# Design review: an antibody Fv against an Alistipes YtxH domain-containing protein

Target sequence: MNKEKINAGIDRMAKEAKETMNLLSDKIDRATRCGNEKAARIKRSAKAGLRRTTDAVQETVDRTAERIRDKLSE

Starting Fv: VH: QVQLVQSGAEVKKPGASVKVSCKAFGYNFLLYDIHWVRQAPGQGLEWVGWIFPFFGDTRYAQKFQGRVTMTRDTSISTAYMELSRLRSDDTAVYYCARPRGFGFNALASWGQGTMVTVSS VL: DIQMTQSPSSVSASVGDRVTIACQASQYIGLNLNWYQQRPGKAPQLLIYAALLLASGVPSRFSGSGSGTDFTLTINSLQPEDFATYYCQQSYTDPYTFGGGTKLEIK

The predicted pose of the binder on its target:
């Protein structure tokens, strides 16, 4: 089992997750039109959903990375 | 590039079991889930479950709980799905698929499918 | 389980048309919605992930919209190779259920 390749893969997964969340945030910002109270409300709701998803994915990546690193140190 | 290659078609009688393989190429097999999805002839897609190869942990749709077992052999980068006590409505193409990234379930890479036919 | 309802079940359209396909989840799924294209005799291919994001290599005439429970796949300027069946899938919680599919016939 190549520890260096595993750790690099974990780092790549974390980076990909972060990039995806940034892309979603940017897409939401571009999709909503400014100056409209209804659009602002929709934007806030979508952003709140995105934040929850981001937190869940980050926790999953961190927990899995910890489990894998613990196994590698046995 | 990412490639998933599945075992060949199977013909089984009711009550038998089938074990389909899915060999992974072009990425670190240990770090990505493998999902299994089936499609009966002329029907839609149905999610069966996933396995995470590093630890071998699994999650199955309740419909298949008790009849499906997902395993892997990390030395040959191969995932397996075994379905027991087959019945005619298990006739379907069975796909393995890998998600885009860890923690994400958007299935970006698919095997070619394995036809499993269950007939008397 | 989260039920995914697609509409219409089939649509017939001409090359160059704009086609929309709807998908509705039985409960809130946020942006956890993916779209797949399946050509006859082939495995599905990912088109849109996270409701809004175009998968690698997918033509820009495809786009996704929606959040929460109501989602839409749009194909602008329909091409002959877009003849296929389209599926939505929720990725919010297992089982990661699919919609019933929409068959697109080019006419």
């Amino acid at each position: 089992m190549n520890k260096e390749k595993i750790n690099a893969g974990i780092d790549r997964m974390a980076k990909e997750a972060k990039e995806t969340m940034n892309l979603l945030s940017d897409k939401i910002d571009r999709a909503t039109r400014c100056g409209n109270e209804k659009a602002a409300r929709i934007k806030r709701s979508a952003k709140a959903g995105l934040r929850r998803t981001t937190d869940a994915v980050q926790e999953t990546v961190d927990r899995t990375a910890e489990r894998i690193r613990d196994k590698l140190s046995e | 590039q990412v490639q998933l290659v599945q075992s060949g078609a199977e013909v089984k009688k009711p009550g038998a079991s089938v074990k389909v393989s899915c060999k992974a190429f072009g990425y670190n097999f240990l770090l990505y889930d493998i999902h299994w999805v089936r499609q009966a002839p002329g029907q839609g897609l149905e999610w069966v479950g996933w396995i995470f190869p590093f630890f071998g942990d699994t999650r199955y749709a309740q419909k298949f709980q008790g009849r499906v077992t997902m395993t892997r052999d990390t030395s040959i980068s191969t995932a397996y799905m075994e379905l027991s006590r087959l019945r005619s409505d298990d006739t379907a193409v069975y796909y393995c698929a890998r998600p885009r990234g860890f923690g994400f379930n958007a299935l970006a890479s698919w095997g070619q499918g394995t036809m499993v036919t269950v007939s008397s | 389980d989260i039920q995914m309802t697609q509409s219409p079940s089939s649509v017939s359209a001409s090359v160059g048309d704009r086609v929309t396909i709807a998908c509705q989840a039985s409960q809130y799924i946020g942006l956890n919605l993916n779209w797949y294209q399946q050509r006859p005799g082939k495995a599905p291919q990912l088109l849109i992930y996270a409701a809004l994001l175009l998968a690698s290599g997918v033509p820009s005439r495809f786009s996704g919209s929606g959040s929460g429970t109501d989602f839409t796949l749009t194909i602008n300027s329909l091409q002959p190779e877009d003849f296929a069946t389209y599926y939505c899938q929720q990725s919010y919680t297992d089982p990661y259920t699919f919609g019933g599919g929409t068959k697109l016939e080019i006419k």

The site was a largely helical surface of the Alistipes YtxH domain-containing protein, with hydrophobic side chains bordered by lysines and arginines. In the starting model, the binder's heavy chain (HC) touched target residues from Met1 to Met21 and from Thr60 to Lys71, mostly through phenylalanines. Its light chain (LC) gathered around target Leu24.

Residues are numbered sequentially along each chain, not by an antibody scheme. All structures and outcomes described here were computed, and none was measured in an experiment. Each variant was built on the current lead, which at first was the starting Fv.

## 1. HC F55V + HC F102Y

HC Phe55, in CDR-H2, lay against target Arg67 and Ile68, while HC Phe102, in CDR-H3, touched target Met13, Thr60, Val61 and Thr64. Benchmarked against the current lead, the F55V + F102Y variant ranked lower for predicted binding and was dropped.

The variant could not be placed reliably on the target, so its contacts were unknown. Valine may have lacked the reach of the ring, or the tyrosine hydroxyl may have been costly to bury. The two effects could not be separated.

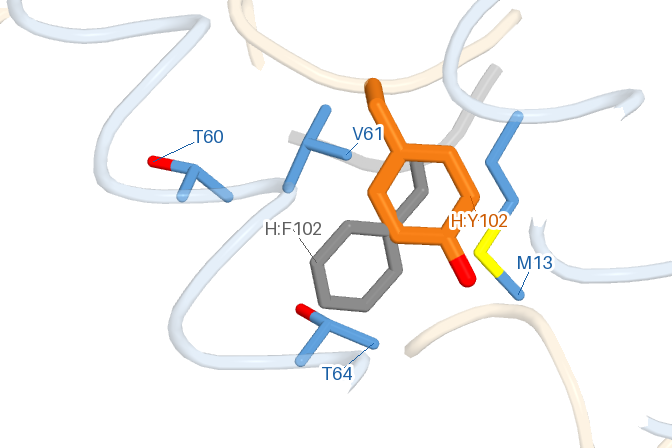
HC F102Y beside target Met13, Thr60, Val61 and Thr64, with the old side chain in gray, the new one in orange and target residues in blue. Only one of the repeated predictions is pictured each time, with dashes for its possible hydrogen bonds; a bond that most other predictions lack is treated as absent in the text.

## 2. HC F55H + HC R100Y

These swaps replaced HC Phe55, next to target Arg67 and Ile68, and HC Arg100 of CDR-H3, which hydrogen-bonded to target Thr20. The change was F55H + R100Y, and the predicted effect was a far looser hold on the target. Neither swap was kept.

No dependable pose emerged. Histidine is more polar than phenylalanine, and tyrosine lacks arginine's charge and flexibility, so poorer packing, a lost hydrogen bond or both may have contributed.

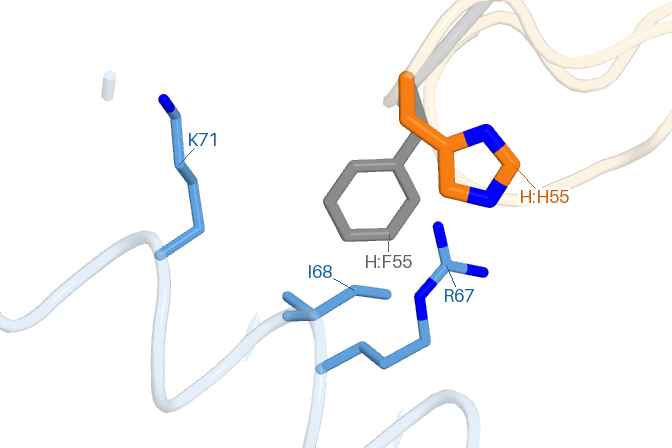
HC F55H near target Arg67, Ile68 and Lys71, with the variant superimposed on the earlier design's pose.

## 3. HC F102G

This swap removed the HC Phe102 ring from its place among target Met13, Thr60, Val61 and Thr64. With F102G, the modelled complex stayed about as strong as before, and the lead did not change.

In the new pose, HC Gly102 only grazed a different patch, target Glu16, Ala17, Thr20 and Met21. The contacts did not explain why losing the ring cost so little. Perhaps a more flexible loop compensated, or phenylalanine had contributed less than its position suggested.

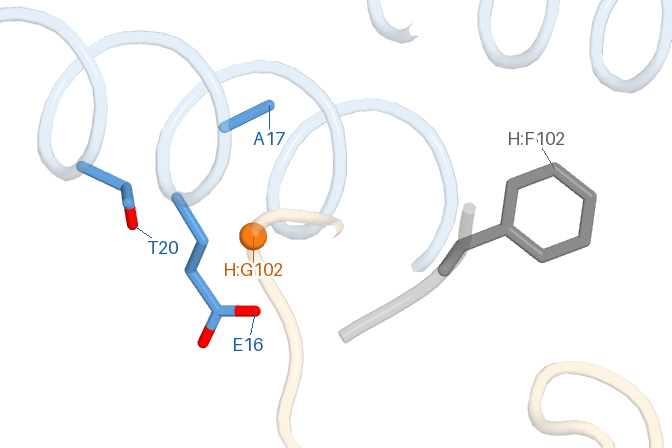
HC F102G near target Glu16, Ala17 and Thr20, with the old binder superimposed on the new pose.

## 4. HC F54R

HC Phe54, in CDR-H2, rested on target Met1, Ile68 and Lys71. When F54R went into the binder, predicted affinity fell sharply, and the swap was discarded.

The model gave no trustworthy placement. Arginine probably gave up nonpolar packing against the methionine and isoleucine while bringing a positive charge close to target Lys71. A ring can lie along a lysine's carbon chain without that repulsion.

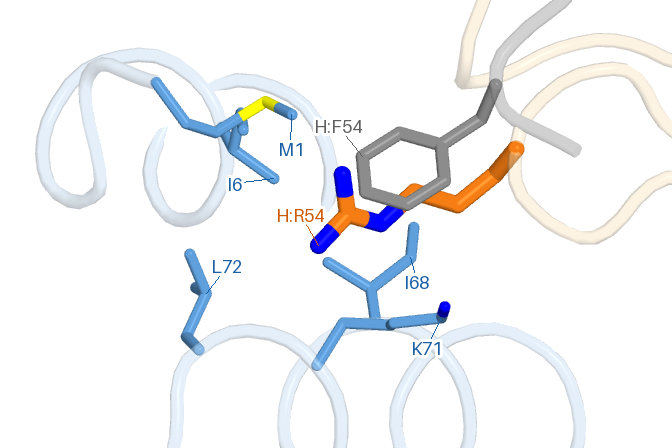
HC F54R with target Met1, Ile6, Ile68, Lys71 and Leu72.

## 5. HC L31I

HC Leu31, in CDR-H1, sat against target Ile6 and Gly9. Compared with the current lead, the L31I variant ranked lower for predicted binding, so leucine stayed.

Its pose was too uncertain to read. Since the two side chains match in size and are both hydrophobic, shape was the likely cause. Isoleucine branches nearer the backbone and may have fitted less well against the helix surface exposed at target Gly9.

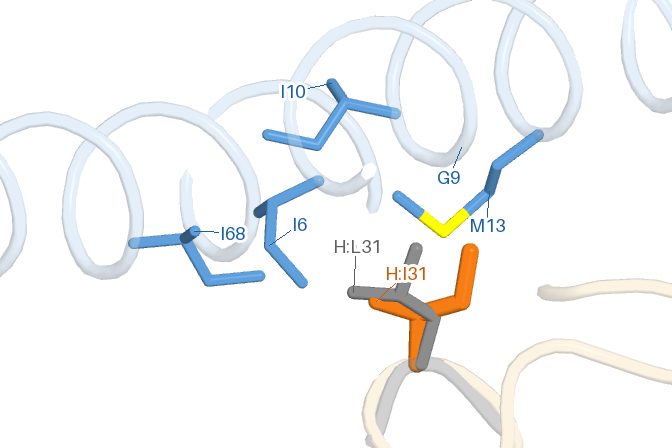
HC L31I with target Ile6, Gly9, Ile10, Met13 and Ile68.

## 6. HC N28I + LC L31Y

HC Asn28, in CDR-H1, only brushed target Lys5 and Ile6, and LC Leu31, in CDR-L1, touched target Leu24. Owing to HC N28I + LC L31Y, the modelled complex strengthened, and this variant became the current lead.

HC Ile28 settled against target Lys5. LC Tyr31 kept target Leu24, reached Ile28, Gly49 and Leu50, and hydrogen-bonded to the backbone of Ala46. Elsewhere, HC Phe54 gained target Leu72 and HC Leu31 lost target Ile6. The tyrosine plausibly helped by bridging two stretches of the target with a ring and a polar tip, although this variant alone could not assign the credit.

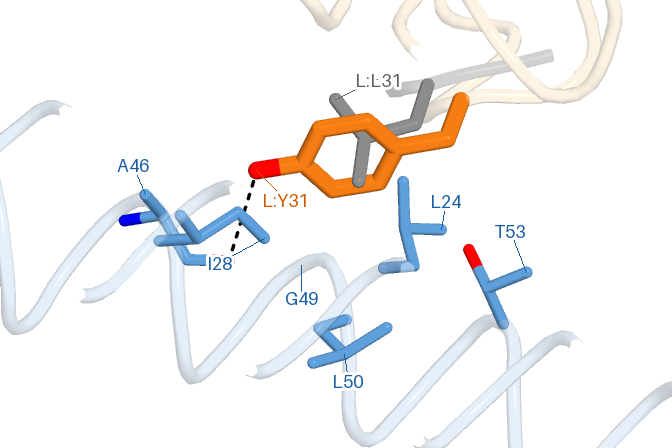
LC L31Y with target Leu24, Ile28, Ala46, Gly49, Leu50 and Thr53.

## 7. HC F54Y + LC L53Q

HC Phe54 now contacted target Met1, Ile68, Lys71 and Leu72, and LC Leu53, in CDR-L2, covered target Leu23 and Leu24. Set against the current lead, the F54Y + L53Q variant ranked far lower for predicted binding and was set aside.

No reliable structure of the complex was obtained. Both swaps put polar groups into mostly hydrophobic contacts, where shedding water is costly without a hydrogen-bond partner. Either or both could have caused the loss.

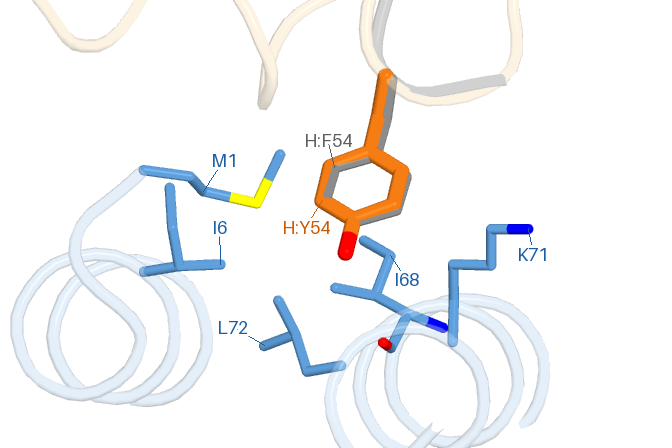
HC F54Y near target Met1, Ile6, Ile68, Lys71 and Leu72, with the variant overlaid on the earlier design's pose.

## 8. LC L52K

LC Leu52, in CDR-L2, leaned on target Leu24 and Lys27. The change was L52K, and the computed hold on the target was looser. Leucine was retained.

LC Lys52 touched the same residues, and LC Leu53 even gained target Lys27, so lost contacts did not account for the result. More likely, the new positive charge sat poorly beside target Lys27, and lysine made a less hydrophobic partner for target Leu24.

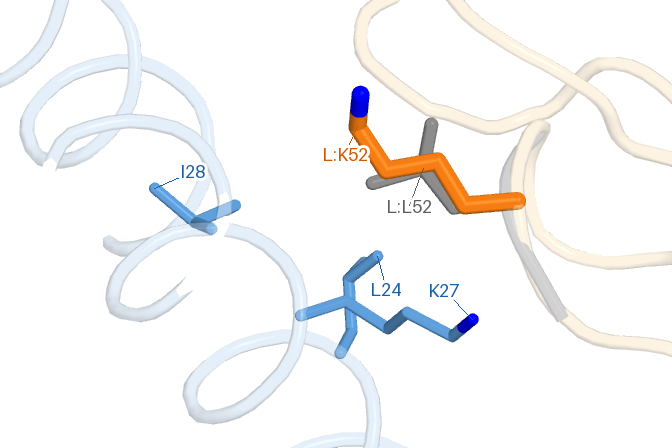
LC L52K with target Leu24, Lys27 and Ile28.

## 9. HC I28N

This swap returned HC Ile28, which lay against target Lys5, to the original asparagine. After I28N, the complex was predicted to hold about as before, and the current lead kept its isoleucine.

HC Asn28 again skimmed target Lys5 and Ile6. LC Leu52 gained target Ile28, LC Leu53 gained target Lys27, and HC Phe54 lost target Leu72. Because this variant differed from the start only by LC L31Y, it pointed to the tyrosine as the main source of the gain in variant 6.

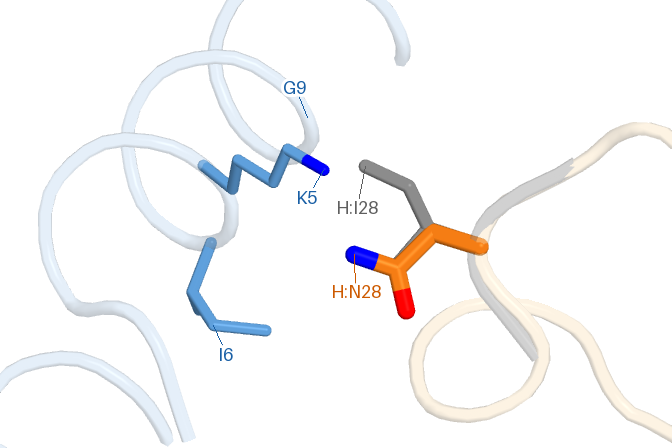
HC I28N with target Lys5, Ile6 and Gly9.

## 10. HC L31T + LC Y31W

In the current lead, HC Leu31 touched target Gly9, Ile10 and Met13. LC Tyr31 contacted target Leu24, Ile28, Gly49 and Leu50 and hydrogen-bonded to the Ala46 backbone. When HC L31T + LC Y31W was introduced, predicted affinity fell steeply, and both swaps were dropped.

The binding pose was unresolved. Threonine branches near the backbone, like the isoleucine of variant 5, and is also smaller and more polar than leucine. Tryptophan is bulkier than tyrosine and lacks its hydroxyl. Either mismatch could have mattered.

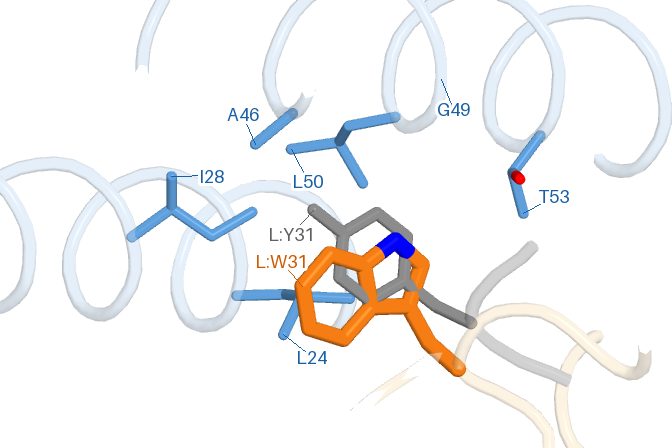
LC Y31W with target Leu24, Ile28, Ala46, Gly49, Leu50 and Thr53.

## 11. HC P99T

HC Pro99, near the base of CDR-H3, had no persistent contact with the target. Benchmarked against the current lead, the P99T variant ranked higher for predicted binding and took its place.

HC Thr99 made no lasting contact either, and the only addition was between LC Tyr31 and target Thr53. The contacts therefore explained little. Replacing the rigid proline may have let CDR-H3 and its neighbours settle more comfortably.

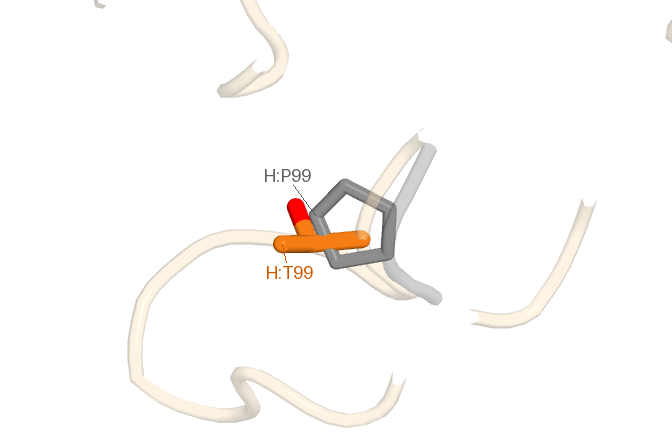
HC P99T, with no target residue near enough to be drawn.

## 12. HC F102W

HC Phe102 at this stage touched target Met13, Val61 and Thr64. The change was F102W, and the predicted hold on the target was far tighter. The variant became the current lead.

HC Trp102 kept those partners and added target Ile10, Ala65 and Ile68. Meanwhile, HC Leu31 lost target Met13, HC Phe54 lost target Leu72, and HC Phe104 lost target Ala17. The larger ring system appeared to fill a hydrophobic groove between helical segments. If phenylalanine had filled it only loosely, that would also fit the small effect of glycine in variant 3.

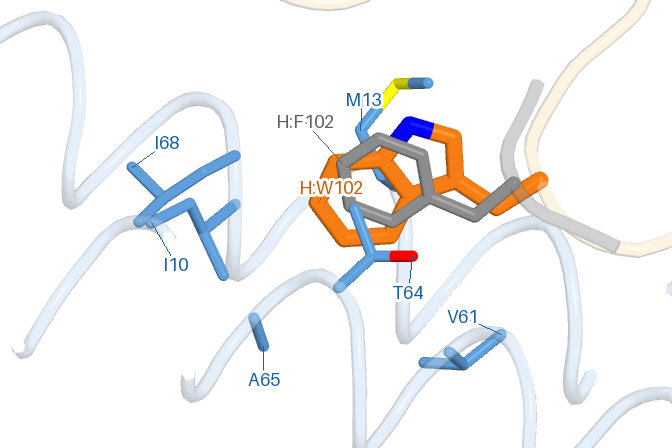
HC F102W with target Ile10, Met13, Val61, Thr64, Ala65 and Ile68.

## 13. HC W102F + HC G103P

HC Trp102 lay among target Ile10, Met13, Val61, Thr64, Ala65 and Ile68, while its CDR-H3 neighbour HC Gly103 scarcely reached target Val57 and Thr60. Owing to W102F + G103P, the modelled complex weakened greatly, and the lead was unchanged.

HC Phe102 touched only target Thr60, and HC Pro103 met target Ala17, Thr20, Met21 and Val57. HC Leu31 and HC Phe54 picked up contacts, but HC Phe52 lost target Thr64, HC Phe104 lost target Val57, and a salt bridge from HC Asp57 to target Arg67 disappeared. Removing tryptophan could explain much of the decline. Proline may also have reshaped the loop, but its share was not established.

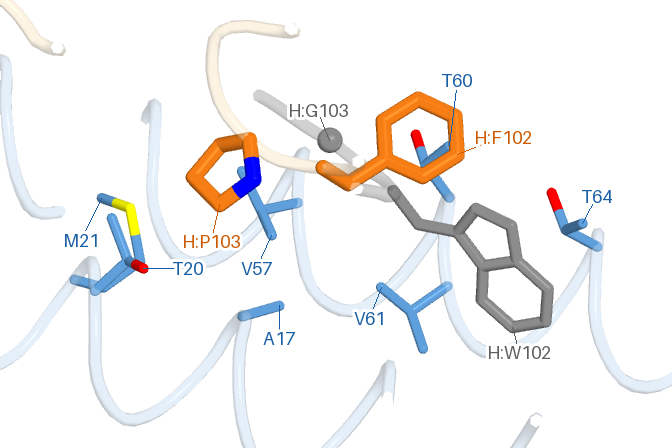
HC W102F + HC G103P with target Ala17, Thr20, Met21, Val57, Thr60, Val61 and Thr64.

## 14. LC Y28F

LC Tyr28, in CDR-L1, lay along target Arg52. When Y28F went into the binder, predicted affinity held about level, and the swap was not adopted.

LC Phe28 kept that contact, and LC Tyr31 gained a backbone hydrogen bond with target Thr53. The hydroxyl of LC Tyr28 therefore seemed dispensable.

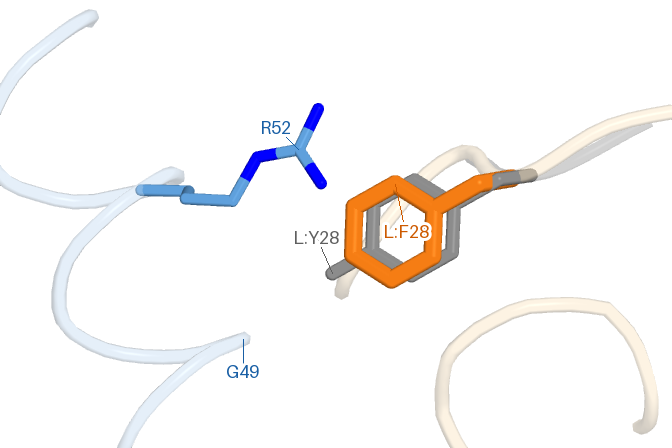
LC Y28F with target Gly49 and Arg52.

## 15. LC Y28E

This swap replaced the LC Tyr28 ring beside target Arg52 with an acidic side chain. Against the current lead, the Y28E variant ranked about equally for predicted binding, so tyrosine stayed.

LC Glu28 formed a salt bridge with target Arg52. The charge pair probably did no more than repay the lost ring packing and the cost of drawing both charges partly out of water.

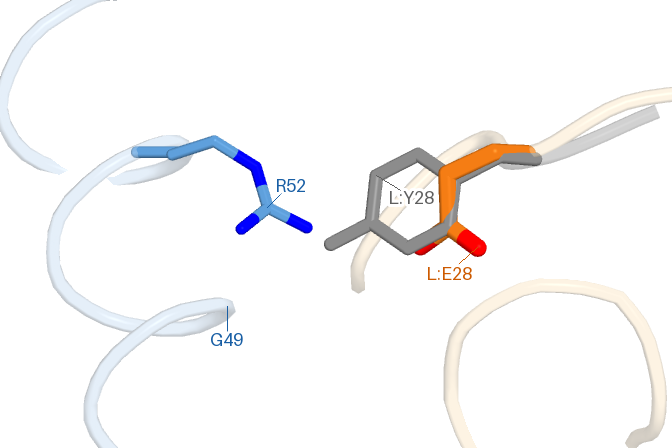
LC Y28E with target Gly49 and Arg52.

## The final design

The best design was variant 12, which carried HC N28I + HC P99T + HC F102W + LC L31Y. It ranked far above the starting Fv for predicted binding, and its interface was modelled with confidence.

Final Fv: VH: QVQLVQSGAEVKKPGASVKVSCKAFGYIFLLYDIHWVRQAPGQGLEWVGWIFPFFGDTRYAQKFQGRVTMTRDTSISTAYMELSRLRSDDTAVYYCARTRGWGFNALASWGQGTMVTVSS VL: DIQMTQSPSSVSASVGDRVTIACQASQYIGYNLNWYQQRPGKAPQLLIYAALLLASGVPSRFSGSGSGTDFTLTINSLQPEDFATYYCQQSYTDPYTFGGGTKLEIK

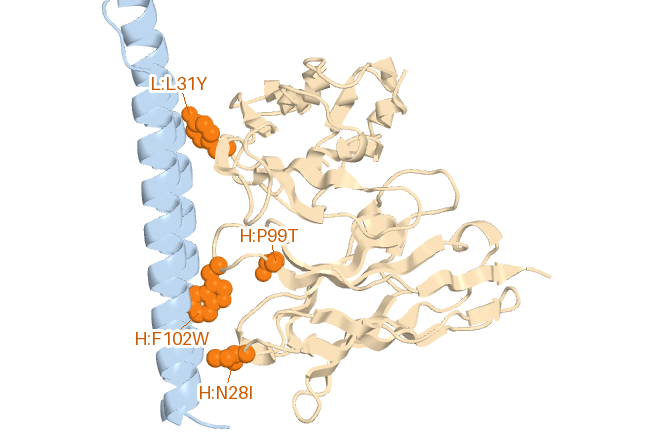
The whole final complex, with the target in pale blue, the binder in pale orange and the side chains that differ from the start as orange spheres.

## What this target wants from a binder

The predictions favored aromatic side chains that bridged separate stretches of the target. At HC 102 this meant tryptophan, reaching from target Ile10 and Met13 across to Val61, Thr64, Ala65 and Ile68. At LC 31 it meant tyrosine, linking target Leu24 and Ile28 to Gly49, Leu50 and Thr53 and hydrogen-bonding to the Ala46 backbone.

Around these anchors, the favored design kept HC Phe52, Phe54 and Phe55 around target Ile68, HC Leu31 on target Gly9, and HC Phe104 by target Met21 and Val57. LC Ala50, Leu52 and Leu53 surrounded target Leu24. Polar links ran from HC Arg100 to target Thr20 and from HC Asp57 to target Arg67, though neither was tested alone. Threonine was preferred to proline at HC 99, probably indirectly, while HC 28 and LC 28 tolerated the alternatives tried.

The predictions argued against positive charges at HC 54 and LC 52, beside target lysines, and against isoleucine at HC 31. Evidence from paired swaps, and so less certain, also discouraged making the hydrophobic contacts more polar, enlarging LC Tyr31 to tryptophan, or placing proline at HC 103.